The binder covered a largely helical surface, with adjoining loops, on a putative tRNA (cytidine(34)-2'-O)-methyltransferase from a Tissierellia bacterium. This surface mixed aromatic and aliphatic side chains with polar and charged ones. All structures and effects described here were predicted, and none came from binding measurements.

Target sequence, possibly one domain of the protein: MHLVLFEPRIPQNTGNISRSCVLTGAKLHLIEPLGFSLAESHLKRSGLDYWPHLLLEVHPSLNDFLSAYVNESIYLVTSKAEKSFWEEQYPEDVFFLFGREDSGVPMSIHERFIDHRIKIPMPGAMNDRSLNLSNSASIVLYEALRQRIGNRER

Starting binder, a 68-residue minibinder: DRDEFFELLLAFLEQLAEDDPDAEIDVVRWTIEHWAEAGAFSDEQTEYLLRAIREQAAARRAARRRRQ

Backbone model:
Amino acid sequence: MHLVLFEPRIPQNTGNISRSCVLTGAKLHLIEPLGFSLAESHLKRSGLDYWPHLLLEVHPSLNDFLSAYVNESIYLVTSKAEKSFWEEQYPEDVFFLFGREDSGVPMSIHERFIDHRIKIPMPGAMNDRSLNLSNSASIVLYEALRQRIGNRER
Amino acid sequence: DRDEFFELLLAFLEQLAEDDPDAEIDVVRWTIEHWAEAGAFSDEQTEYLLRAIREQAAARRAARRRRQ
């Protein structure tokens, strides 16, 4: 399974997500531009214990990523979706796409993935609560892992 | 494998020990309850996970006091 961050802004989020990717066996994809430098050790310091085990690919643009993975099952994770993340069945090679921490993805991306959007439902009617990007990514990765493990038990 | 998922989720709960808002804890609790209803855990595993969330919340409060 794959986790994709569109133009991530906050290195601590990416560092925490890297840890979740290593623990679940997911590959991390970063779509430039980033809000931080990979050449500096900042990202490695955020994920120090897990960084050597990370499967990582960096893409120059969203279009480069989409062209490279045109036939893959890609789900846009967004609060604007109607379907909850646990209502969908994911293939083993699933991609979860997350937008920028502050502004999400362009509207054209919402339109492109209109049939493959999922959300993390919030308890109660608390519409102004927001989830941290790294916790959101971990939750969907663990759901995909849960489905994979459940399928093997059959 | 079901035990494998249970152990990985315990590791995730330790990740939440960093200064996350209470709303994040509520979402995680609700998600664990959903997974339990879907049969991901035994009754014993479910009770352990829910207790671990409560203990993590208490440990996070204690850790914040020590850092202040």

The binder's first helix lay against target Arg19, Ile139 and Tyr142, and its second ran past target Trp86, Pro121 to Pro123, and Leu131 to Asn135. A script chose the mutations and applied them to the parent sequence, meaning the best design at the time. Mutated positions always belong to the binder.

Predicted engagement of the target by the Ala11 to Asp variant intensified. In the first helix, alanine had only grazed target Leu23, whereas aspartate formed a salt bridge with target Arg19, and binder Leu8 came to rest on target Tyr142. The new charge pair probably explained the gain, and this variant became the parent sequence.

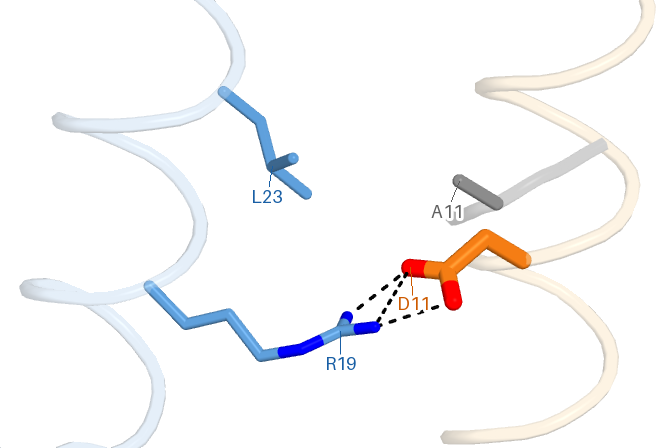
Ala11 to Asp beside target Arg19 and Leu23, with the old side chain gray, the new one orange and target residues blue. Throughout, dashed lines are the polar contacts of just the one model drawn; the discussion ignores those that don't recur across predictions.

Engineered together into the parent sequence, Asp20 to Thr and Thr31 to Val tightened predicted binding. Loop position 20 gave up its hydrogen bond to target Asn135. In the second helix, Val31 settled against target Phe85 and Ile139, which threonine had only brushed. Trading a hydroxyl for a methyl plausibly suited this nonpolar patch, although neither mutation was tested alone. Both were kept.

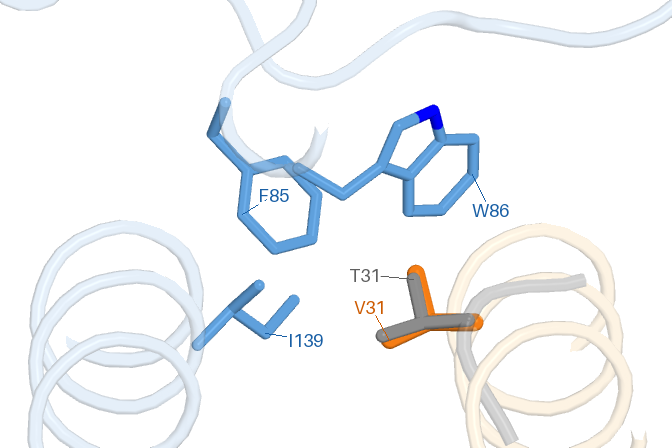
Thr31 to Val with target Phe85, Trp86 and Ile139.

Modelled affinity following Gln15 to His and Leu16 to Glu decreased sharply. Histidine lay against target Arg19 as glutamine had, Glu16 lost leucine's marginal contact with target Asn135, and binder Phe12 came away from target Ile139. These modest shifts did not readily explain so large a drop. The pair was discarded.

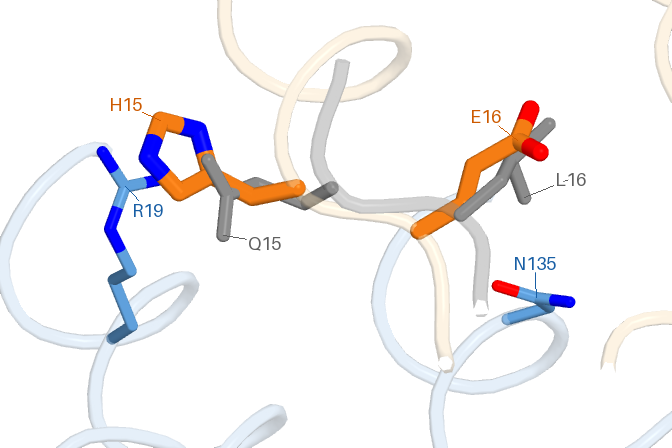
Gln15 to His and Leu16 to Glu with target Arg19 and Asn135.

With Leu9 to Lys and Asp11 to Gln, the binder ended up binding far worse in the predictions. Lys9 leaned on target Tyr142, while neutral Gln11 met target Leu23 and gave up the salt bridge to Arg19. Losing that bridge was a likely cost, though the lysine may have contributed. Neither mutation was retained.

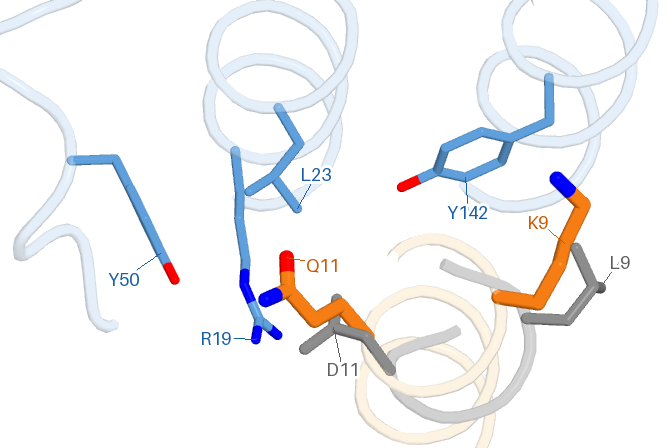
Asp11 to Gln and Leu9 to Lys with target Arg19, Leu23 and Tyr142.

Computed binding stayed about level with Gln15 to Asn and Trp30 to Asp. The shorter Asn15 scarcely reached target Arg19, and Asp30 lost the tryptophan's contacts with target Trp86, Pro121, Met122 and Pro123. This suggested that a large ring at position 30 was dispensable, unless other changes compensated. The parent sequence stood.

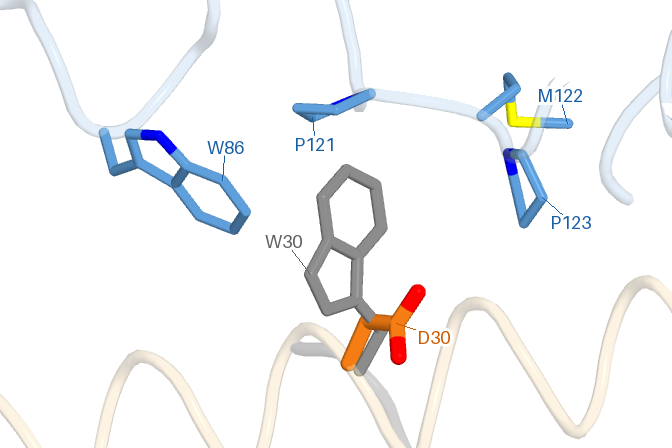
Trp30 to Asp with target Trp86, Pro121, Met122 and Pro123.

Predicted engagement by the Glu24 to Gly variant waned. In the second helix, glutamate had lain along target Leu131 and Asn132, hydrogen bonding to the Asn132 backbone and to Asn135. Glycine only skimmed target Ser130 and Leu131. The missing hydrogen bonds probably mattered, and glycine also tends to destabilize helices. It was not kept.

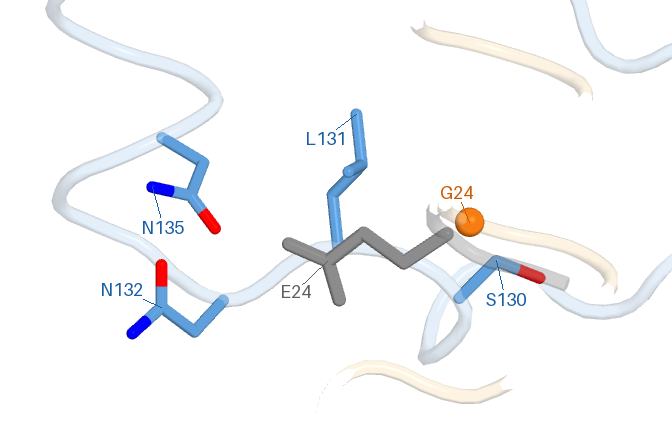
Glu24 to Gly with target Ser130, Leu131, Asn132 and Asn135.

Introduced into the parent sequence, Glu24 to Asn loosened modelled binding. Asparagine kept contact with target Leu131 and hydrogen bonded to the backbone of Ser130, but did not engage Asn132 or Asn135. Polarity alone seemed insufficient without glutamate's reach or charge, and Glu24 stayed.

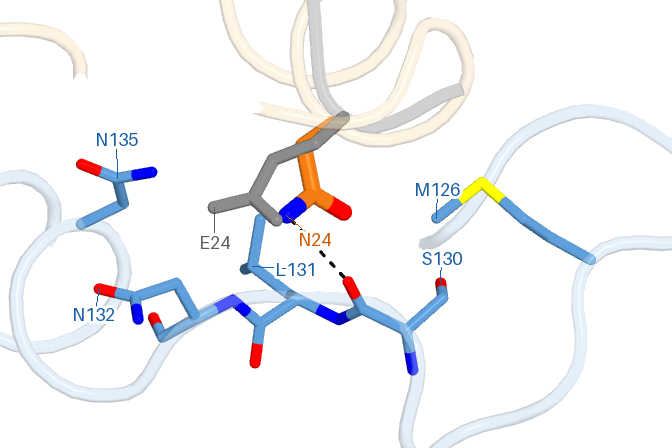
Glu24 to Asn with target Ser130, Leu131, Asn132 and Asn135.

Expected affinity after Arg2 to Leu and Ala23 to Pro decreased. Leu2 exchanged a faint contact with target Glu153 for one with Ile149, and Pro23 touched target Met126 as alanine had. The contacts offered no clear cause, though proline may have altered the start of the second helix. Both mutations were dropped.

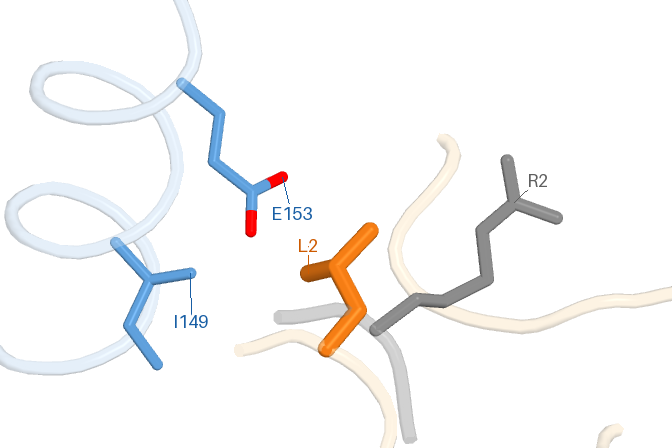
Arg2 to Leu with target Ile149 and Glu153.

As for Asp11 to Glu with Phe12 to Tyr, the binder was predicted to bind worse. Despite keeping the charge, Glu11 lay against target Leu23 and made no salt bridge with Arg19. Tyr12 hydrogen bonded to target Asn135 and stayed on Ser138 and Tyr142, but lost phenylalanine's contact with Ile139. Either loss could have outweighed the gains, which included a salt bridge from binder Glu4 to target Arg152. The parent sequence was unchanged.

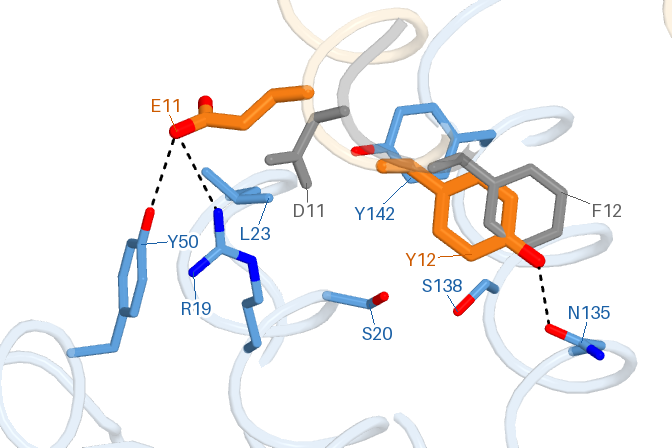
Phe12 to Tyr and Asp11 to Glu with target Arg19, Leu23, Asn135, Ser138 and Tyr142.

With Val31 to Pro, predicted binding went down steeply. Proline still met target Phe85 and Ile139, but binder Glu24 lost its hydrogen bond to target Asn135, and binder Ala40 left target Arg146. Lacking a backbone amide hydrogen, proline probably distorted the middle of the second helix and displaced contacts on either side. Val31 remained.

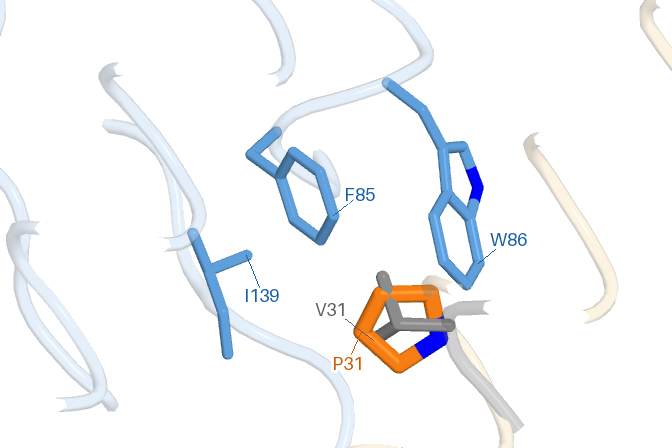
Val31 to Pro with target Phe85, Trp86 and Ile139.

Modelled engagement by the variant carrying Ala23 to Asp and Ala57 to Leu strengthened. Ala23 had rested on target Met126, and aspartate now formed a salt bridge with Arg129 in the same loop. Position 57, in the third helix, had no lasting contact with the target before or after. The bridge was the more visible explanation, but Leu57 could have helped the binder's fold. This variant became the parent sequence.

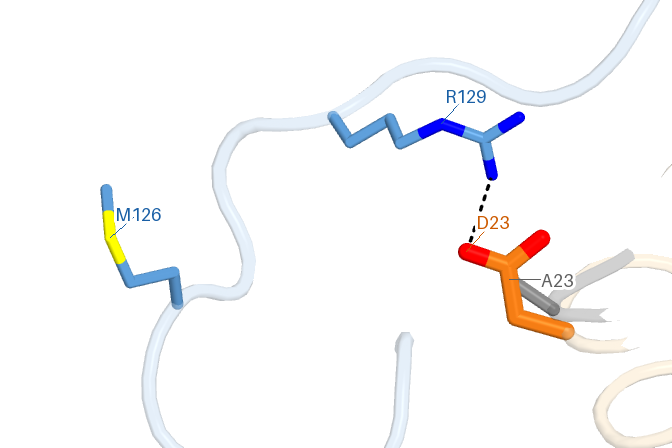
Ala23 to Asp with target Met126 and Arg129.

Built into that parent sequence, Asp11 to Val and Val31 to Pro greatly loosened predicted binding. Val11 could not form the salt bridge and only grazed target Arg19 and Leu23. Pro31 kept its nonpolar neighbours, but binder Glu24 again lost its hydrogen bond to target Asn135. Proline alone had already caused a large drop, so the share due to Val11 was unclear. Both were set aside.

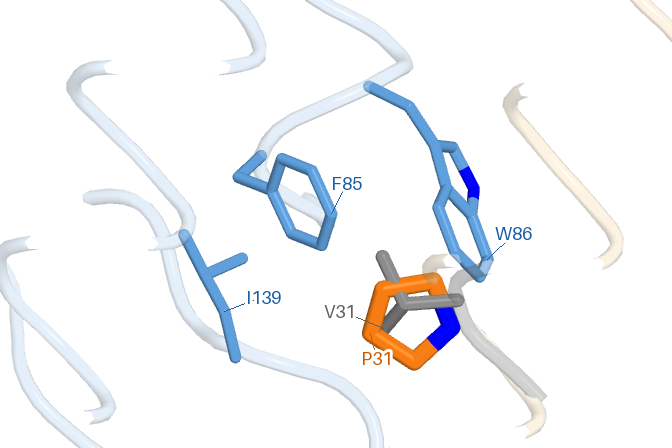
Val31 to Pro with target Phe85, Trp86 and Ile139.

Computed affinity following Asp1 to Phe and Phe12 to Leu fell sharply. At the binder's tip, Phe1 gained contact with target Arg146 and Ile149. Phe12 had spanned target Asn135, Ser138, Ile139 and Tyr142, but leucine reached only Tyr142, and binder Glu24 lost its hydrogen bond to Asn135. The smaller side chain probably underfilled this site, although Phe1 could not be ruled out as a cause. Neither was carried forward.

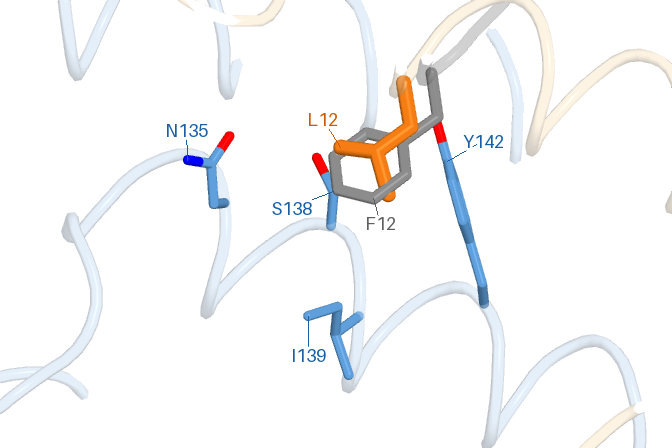
Phe12 to Leu with target Asn135, Ser138, Ile139 and Tyr142.

With Leu9 to Val, the binder was expected to bind about as well as before. The shorter valine lost leucine's contact with target Tyr142, which apparently contributed little, perhaps because other binder residues also covered that ring. Leu9 stayed.

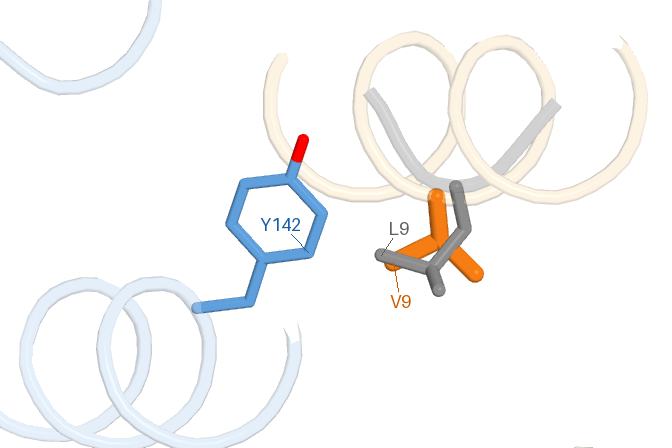
Leu9 to Val with target Tyr142.

Predicted binding went down with Phe5 to Leu and Thr20 to Val. Leu5 still met target Tyr142 and Arg146, and Val20, like threonine, hardly reached target Asn135. Binder Phe12, however, slipped off target Ile139. Leucine may have supported the first helix less well than a flat ring, but the two mutations were not separated. Both were discarded.

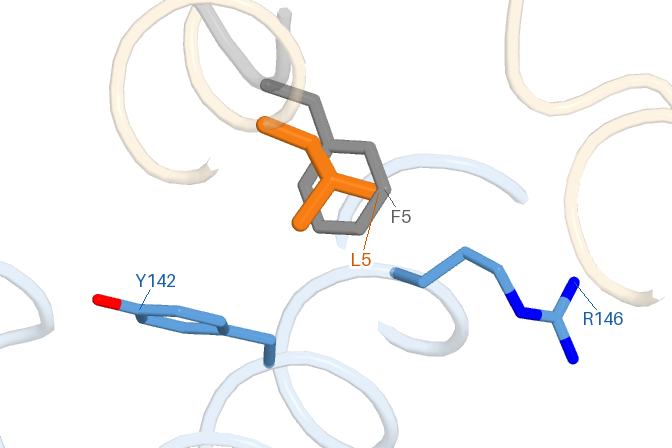
Phe5 to Leu with target Tyr142 and Arg146.

Predicted engagement by the Glu14 to Gln and Trp30 to Tyr variant intensified. Position 14, in the first helix, made no persistent target contact in either form. Tyr30 kept the tryptophan's contacts with target Trp86, Pro121 and Pro123 but lost Met122. The contacts did not explain the gain, which might have come from the smaller ring or the removed charge. Both mutations were kept.

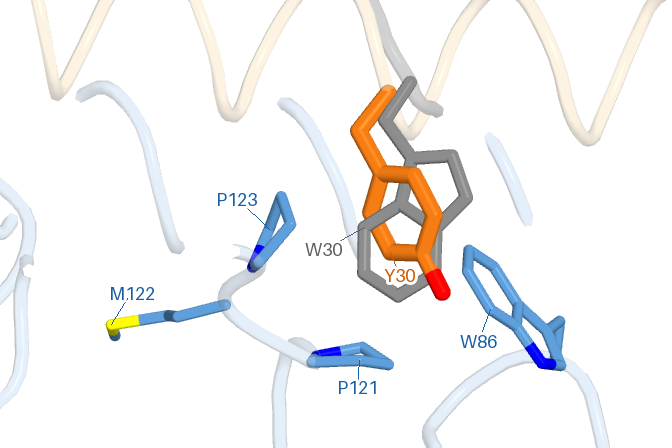
Trp30 to Tyr with target Trp86, Pro121, Met122 and Pro123.

That variant was the best overall, with a confidently modelled interface and far better predicted binding than the start. It carried Ala11 to Asp, Glu14 to Gln, Asp20 to Thr, Ala23 to Asp, Trp30 to Tyr, Thr31 to Val and Ala57 to Leu.

Final sequence: DRDEFFELLLDFLQQLAEDTPDDEIDVVRYVIEHWAEAGAFSDEQTEYLLRAIREQLAARRAARRRRQ

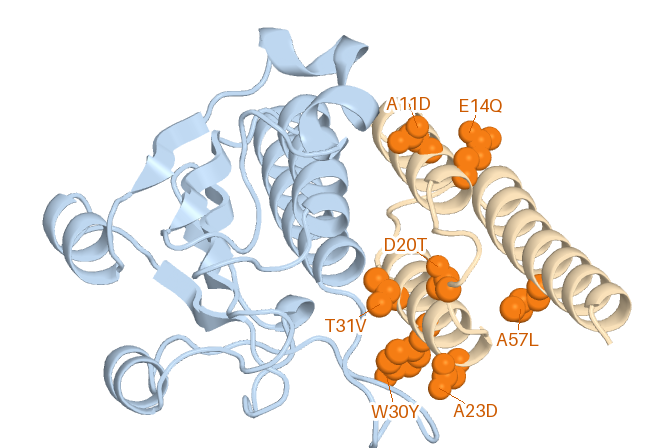
The final complex, with the target pale blue, the binder pale orange and side chains that differ from the start as orange spheres.

The predictions favored a nonpolar core flanked by well-placed acidic side chains. In the core, binder Phe12 lay over target Ser138, Ile139 and Tyr142, Val31 against Phe85 and Ile139, and Phe5 against Tyr142 and Arg146, though these preferences came largely from paired mutations. Binder Trp35, against target Tyr142, Glu143 and Arg146, was never varied. Around the core, the models favored aspartate at binder position 11 for target Arg19 and glutamate at 24 for Asn132 and Asn135, with less direct support for aspartate at 23 opposite Arg129. Positions 9 and 30 appeared more tolerant, with tyrosine at 30 in the best design. The predictions argued against proline within the second helix at position 31, shorter side chains at 24, and, less conclusively, replacing Asp11 or the phenylalanines at 5 and 12.